Editing a nanobody against a bacterial Smr domain-containing protein

The target was a bacterial Smr domain-containing protein, with this sequence: MNKYAQTPQATLDLHQHTQHQARAAVRAFLSESEHAGYNLVRIIVGRGIHSKEGPVLGDAVRALLRDADYEFRDAKIGEGAEGAIDVKL

The binder, a nanobody numbered sequentially and not by an antibody scheme, started as: QVQLQESGGGLVQPGGSLRLSCAASGFTFSRSVMYWVRQAPEKGLEWVSTIDPDSTEIYYKDSVKGRFTVSRDNAKNTLYLQMNSLKPEDAAQYYCARLIVGPTATYYRGQGTQVTVSS

A model of the two together, with the target as the first chain:
């Protein structure tokens, strides 16, 4: 269990992003983070507030990460109020 | 060191056109995702358009689709926004921007260029 072996070196917060904006932001964030030489980064996606309007933003980000073959895991921040995804680079 | 300089704003009538430019220096423009954002008085910063380094992924805010066209010239380190069929709602300070990564990722933007649309 290496959950504290490394803290994320950069964090992107996707609050207030539409799905299209989030996809663009995540691509930029991962590209710039790889260029910076980072190994672990975090994307904050929020939780469950869009159930009536289709998939939540977290599902869209996970699909993007799977399609691009990134290694990632779910994380929670604070008292579990905010969903996040940690991405290994 | 990193610099983004917007230009091309002005006063136009509704239905008019403007072409904005953004001169970039101090970073590898050709590898960067670039954004256009705008801010109207008493409003927050609003995303307008995104273009990836090779111009294969381009996105627009719904209200500007079909009227605005983003493009880039990587040889000149310049980003463009062609704005057609301008509406009063488009009046704003327009900025080009890039994402800067760090402990908290933030958008870096230039000083902007003013677009005013009035009858």
């Amino acid at each position: 269990m290496n959950k504290y072996a490394q803290t994320p070196q950069a964090t992107l917060d996707l609050h207030q992003h539409t799905q299209h904006q989030a996809r663009a932001a995540v691509r930029a964030f991962l590209s710039e983070s790889e260029h910076a030489g980072y190994n672990l980064v975090r994307i904050i996606v929020g939780r469950g507030i869009h159930s009536k309007e289709g998939p939540v933003l977290g599902d869209a980000v996970r699909a993007l990460l799977r399609d691009a073959d990134y290694e990632f895991r779910d994380a929670k921040i604070g008292e579990g109020a905010e969903g996040a995804i940690d991405v290994k680079l | 060191q990193v610099q983004l300089q917007e230009s091309g704003g002005g006063l136009v009538q509704p239905g008019g056109s403007l072409r904005l430019s953004c001169a970039a220096s101090g970073f590898t423009f050709s590898r960067s995702v670039m954004y256009w954002v705008r801010q109207a008085p008493e409003k927050g910063l609003e995303w307008v358009s995104t273009i990836d380094p090779d111009s294969t992924e381009i996105y627009y805010k719904d209200s500007v689709k079909g009227r605005f066209t983003v493009s880039r010239d990587n040889a000149k380190n310049t980003l463009y926004l062609q704005m057609n069929s301008l509406k009063p709602e488009d009046a704003a300070q327009y900025y080009c921007a890039r994402l800067i990564v760090g402990p908290t990722a933030t958008y870096y933007r230039g000083q902007g260029t003013q677009v005013t649309v009035s009858s």

Every structure here, like every gain, loss or lack of effect, was computed rather than measured.

The first step, L99I in the binder's CDR3 loop, ranked worse than the start. Leu99 had packed against target Leu12, Ala28 and Phe29, whereas the variant could not be placed reliably. Isoleucine is similarly hydrophobic but branches closer to the backbone, so shape probably mattered. The starting sequence remained the working design.

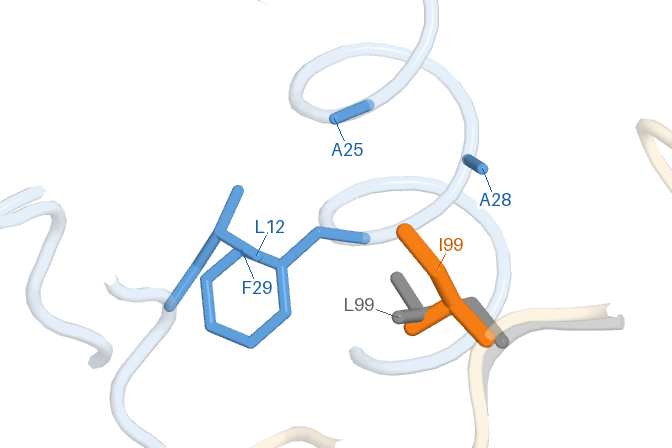
L99I beside target Leu12, Ala25, Ala28 and Phe29, with the old side chain gray, the new one orange and target residues blue. Here and below, any dashes link polar atoms that lie close in one sampled model; some don't hold up in repeat predictions, and the text doesn't count them.

With G102L, also in CDR3, predicted binding was much weaker. Gly102 had only grazed target Gln9, Ala10, Thr11 and Tyr38, and leucine left no dependable binding mode. Glycine may have been useful because it takes little room and permits unusual backbone angles.

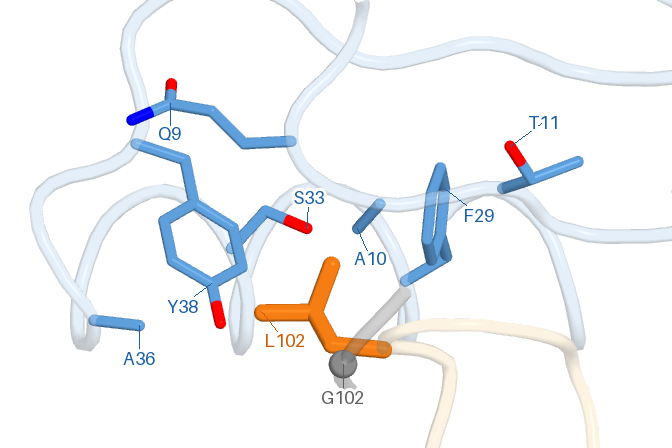
G102L laid onto the earlier design's pose, near target Gln9, Ala10, Thr11 and Tyr38.

L99V sharply decreased predicted affinity. Leucine's packing against target Leu12, Ala28 and Phe29 gave way to an uncertain arrangement. Valine branches like isoleucine but is shorter, so lost reach may have compounded a poor shape.

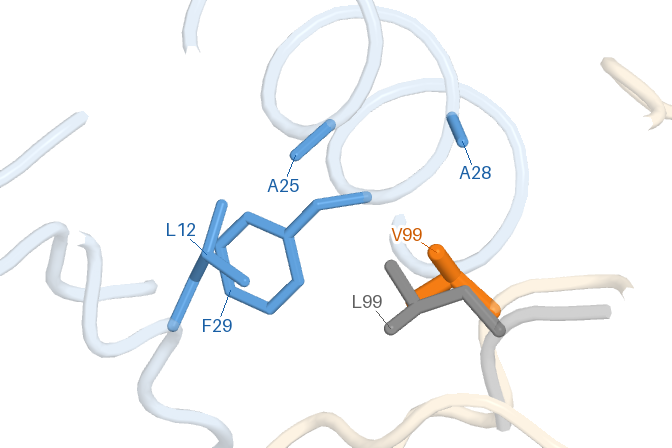
L99V with target Leu12, Ala25, Ala28 and Phe29.

The CDR1 edit R31H ranked about the same and was not kept. Arg31 had brushed target Ser31 and His35, and histidine made no lasting contact, suggesting that this peripheral position contributed little.

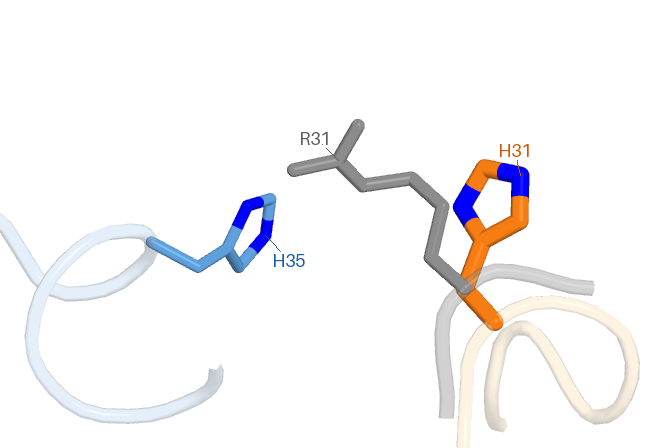
R31H near target His35.

V33F, also in CDR1, improved the modelled interface and entered the working design. Val33 had packed only against target Ala28, while Phe33 also reached Ala24 and Arg27, and binder Tyr59 gained packing on target Ala24. Alanines leave a helix face fairly flat, which plausibly suited a broad aromatic ring.

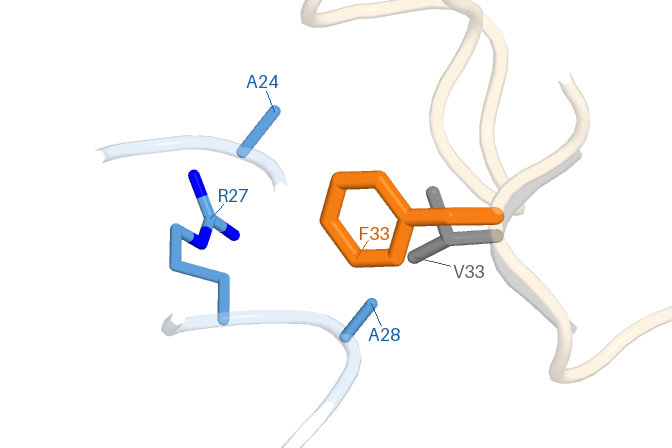
V33F beside target Ala24, Arg27 and Ala28.

On this background, I100L in CDR3 left predicted affinity essentially unchanged and was set aside. Neither side chain engaged the target steadily. Elsewhere, binder Phe33 gained packing on target Ser31, binder Leu99 lost it on target Leu12, and hydrogen bonds from binder Arg31 and Tyr107 to target His35 and His17, respectively, disappeared. Contacts could evidently shift with little net effect.

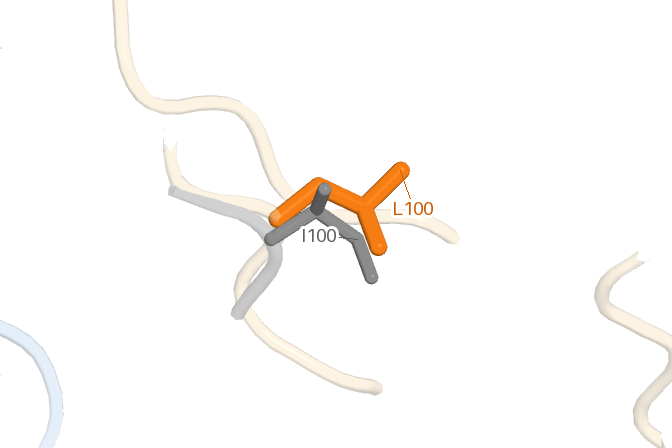
I100L, with no target residue close enough to draw.

Y107W, in CDR3, was expected to reduce affinity. Tyr107 had hydrogen-bonded to target His17, whereas tryptophan only skimmed His17 and Ala25. Binder Tyr35 replaced Tyr59 against target Ala24, also bonding to its backbone, and binder Phe33 reached target Ser31. The larger ring may have nudged the nanobody into a less favorable fit.

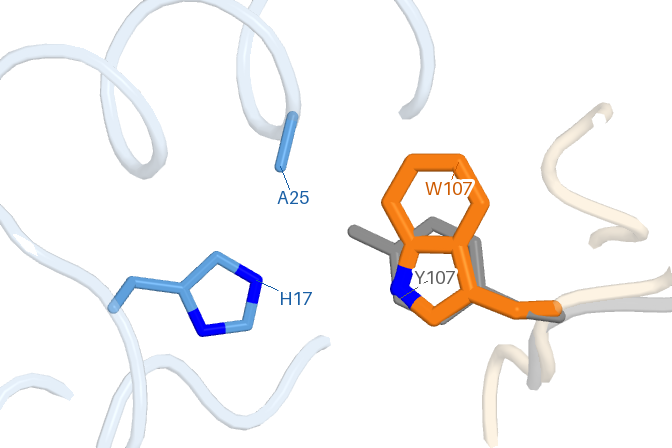
Y107W with target His17 and Ala25.

The next step, D54S in CDR2, made no appreciable difference to the ranking and was not adopted. Neither aspartate nor serine held a contact with the target, so the charge here appeared dispensable.

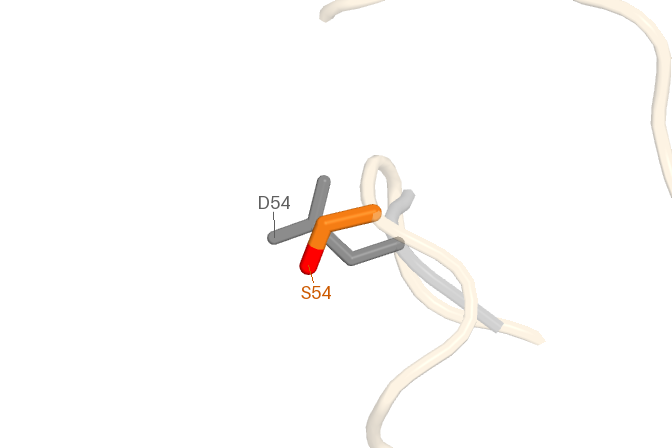
D54S, with no target residue near enough to show.

Predicted binding was weaker with E57Q in CDR2. Glu57 had packed against target Arg27 and formed a salt bridge with it. Glutamine, similar in size but neutral, made a hydrogen bond instead, and binder Tyr59 added another to the same arginine. These apparently could not replace the attraction between opposite charges.

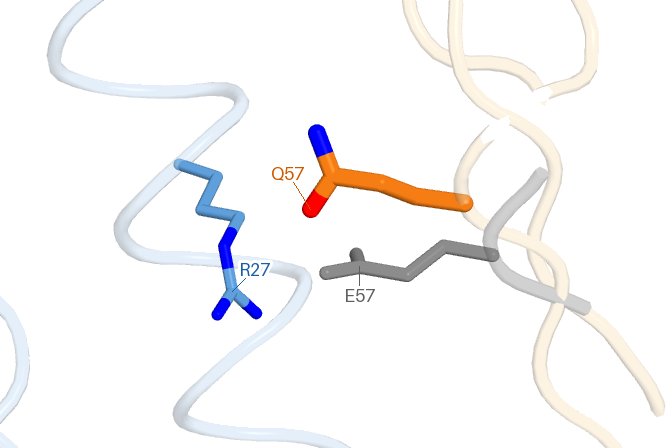
E57Q beside target Arg27.

The modelled interface deteriorated with V101I in CDR3. Both valine and isoleucine packed against target Phe29, Glu32 and Tyr38, so the contacts did not explain the loss. The site may have been too snug for an extra carbon.

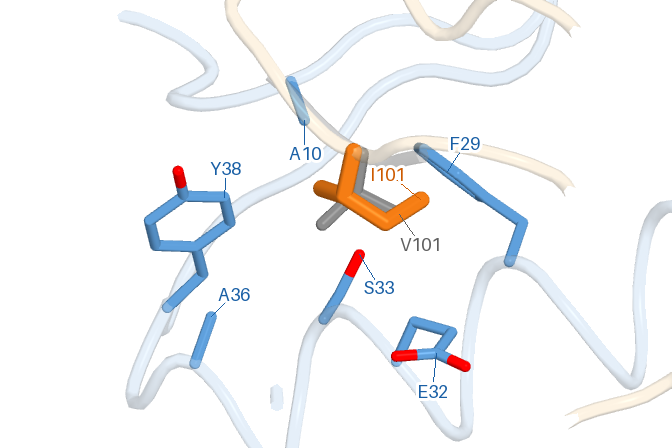
V101I among target Phe29, Glu32, Ser33, Ala36 and Tyr38.

F33A, in CDR1, ranked worse. The ring had covered target Ala24, Arg27 and Ala28, while alanine scarcely reached Ala28. New salt bridges, from binder Asp52 to target Arg27 and binder Glu57 to target Arg23, did not make up the difference. Together with V33F, this suggested that the helix face favored a large side chain.

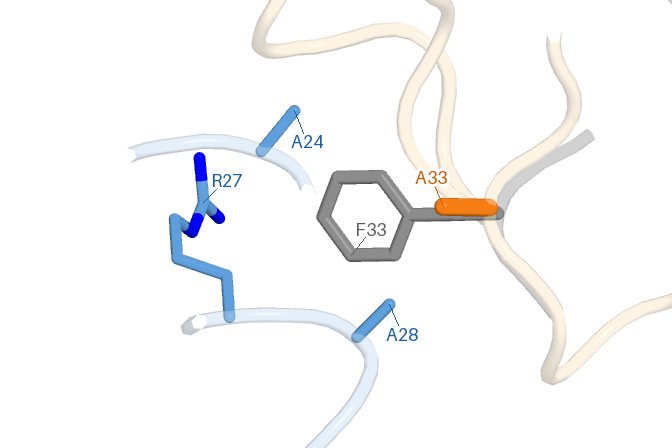
F33A with target Ala24, Arg27 and Ala28.

Predicted affinity held roughly steady with S32Y in CDR1, which was not retained. Binder Ser32 had hydrogen-bonded to target Glu32, and tyrosine packed against that residue instead, perhaps an even trade. The surrounding contacts shifted just as they had with I100L.

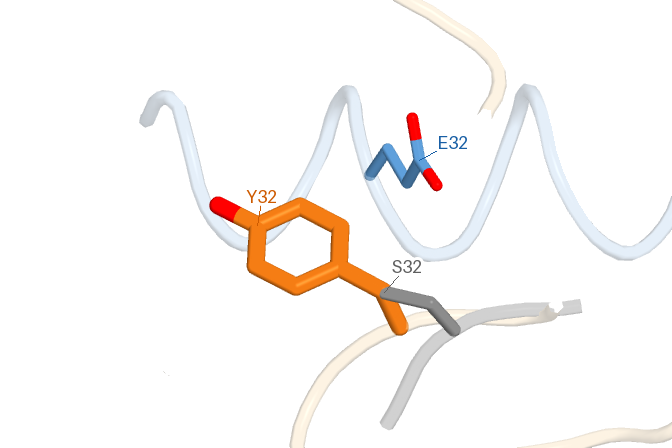
S32Y beside target Glu32.

A105W, in CDR3, made the modelled interface deteriorate severely. Ala105 had formed a backbone-to-backbone hydrogen bond with Thr11 on a target strand while packing against target Leu12 and Phe29. With tryptophan, no reliable complex emerged. Its bulk probably kept the two backbones from approaching closely enough to pair.

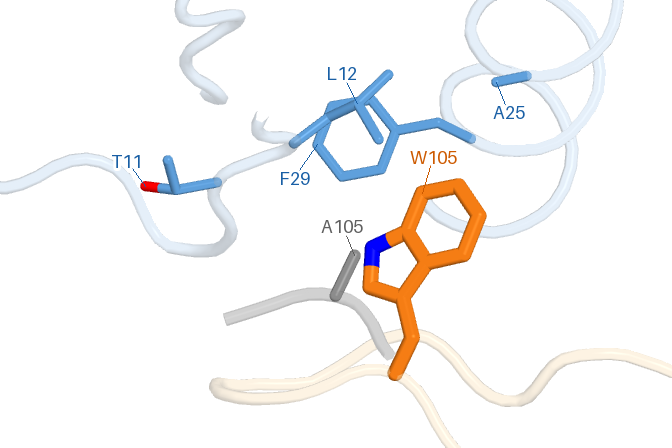
A105W with target Thr11, Leu12, Ala25 and Phe29.

L99Q, in the same loop, ranked far worse. Leucine's seat on target Leu12, Ala28 and Phe29 had no trustworthy counterpart in the variant. Burying glutamine's amide there would likely cost hydrogen bonds to water that those nonpolar side chains could not repay.

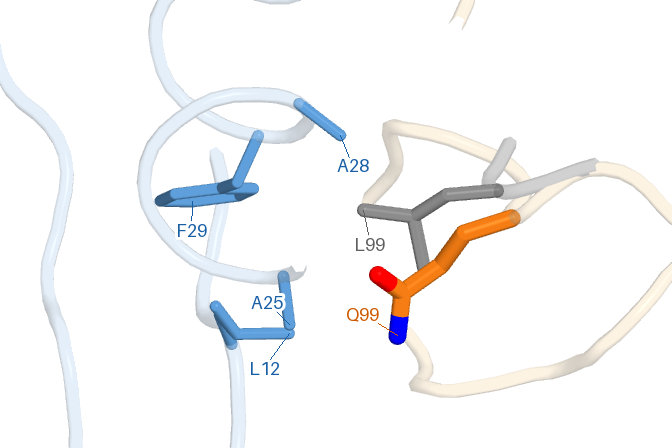
L99Q laid onto the earlier design's pose, with target Leu12, Ala25, Ala28 and Phe29.

L99W was expected to reduce affinity greatly. Where leucine had fitted against target Leu12, Ala28 and Phe29, tryptophan left the binder's placement unresolved. It was probably too large, reinforcing the inference that hydrophobic character alone was insufficient here.

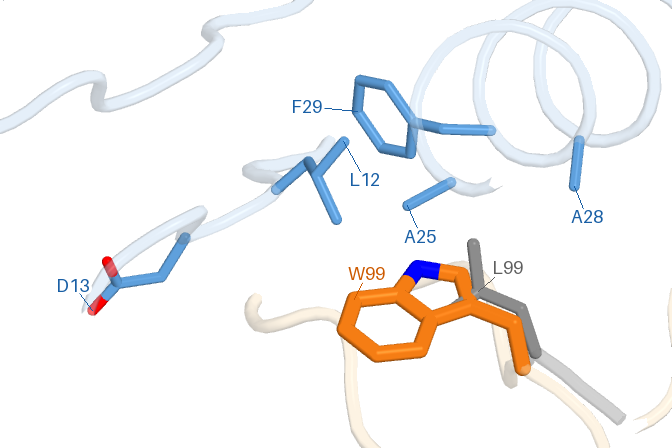
L99W near target Leu12, Asp13, Ala25, Ala28 and Phe29.

With V101F in CDR3, predicted affinity decreased steeply. Valine had nestled against target Phe29, Glu32 and Tyr38, but the variant had no well-defined bound position. The penalty grew from isoleucine to phenylalanine, consistent with limited space.

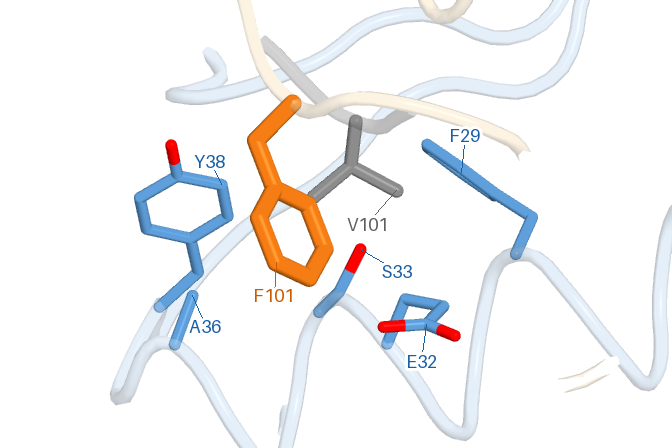
V101F among target Phe29, Glu32, Ser33, Ala36 and Tyr38.

Y107L, in CDR3, made predicted binding much stronger and joined the working design. Leucine gave up tyrosine's hydrogen bond to target His17 and made no persistent contact itself. Binder Phe33, Tyr35 and Tyr59 gained packing on target Ser31, Ala28 and Arg23, respectively, while binder Leu99 lost its packing on target Leu12. Contacts at the edited position did not explain the gain. Since tryptophan had ranked worse, removing aromatic bulk may have let the nanobody settle better against the helix.

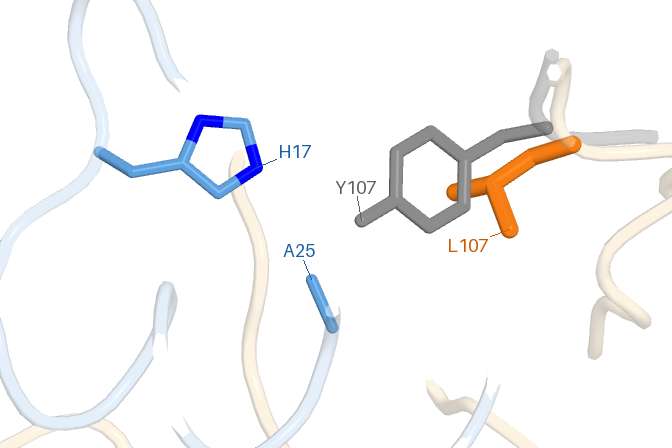
Y107L with target His17 and Ala25.

The best design overall carried V33F and Y107L, ranked far better than the start and had a confidently predicted interface. Its sequence was: QVQLQESGGGLVQPGGSLRLSCAASGFTFSRSFMYWVRQAPEKGLEWVSTIDPDSTEIYYKDSVKGRFTVSRDNAKNTLYLQMNSLKPEDAAQYYCARLIVGPTATLYRGQGTQVTVSS

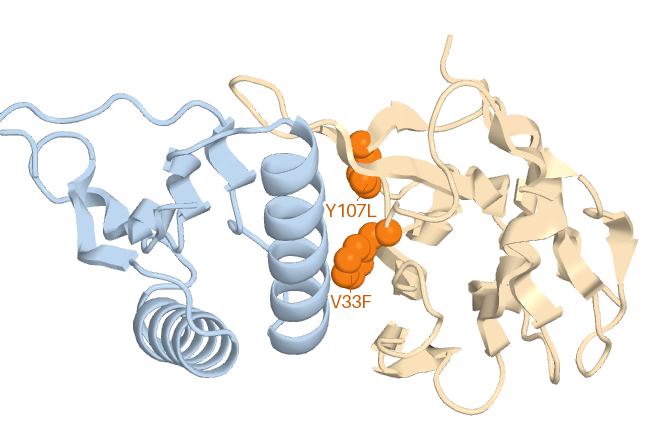
The whole final complex, with the target pale blue, the binder pale orange and the side chains changed by V33F and Y107L as orange spheres.

The predictions favored a binder whose CDR3 fitted closely against the target's helix and neighboring strand. That meant leucine at binder position 99 against target Ala28 and Phe29, valine at 101 against target Phe29, Glu32 and Tyr38, glycine at 102, and alanine at 105 against target Leu12 and Phe29. The backbones of binder Pro103 and Ala105 hydrogen-bonded to that of target Thr11.

Along the helix, the predictions preferred an aromatic ring at binder position 33 and a negative charge at 57, facing target Arg27. Binder Arg98 formed a salt bridge with target Glu32, and binder Tyr35, Trp47, Thr50 and Tyr59 added packing, though none of these was edited. At binder position 107, leucine was favored over tyrosine or tryptophan, while the edits tried at 31, 32, 54 and 100 mattered little. The changes to avoid, by these estimates, were replacing the binder's Leu99, enlarging positions 101, 102, 105 or 107, shrinking Phe33 and neutralizing Glu57.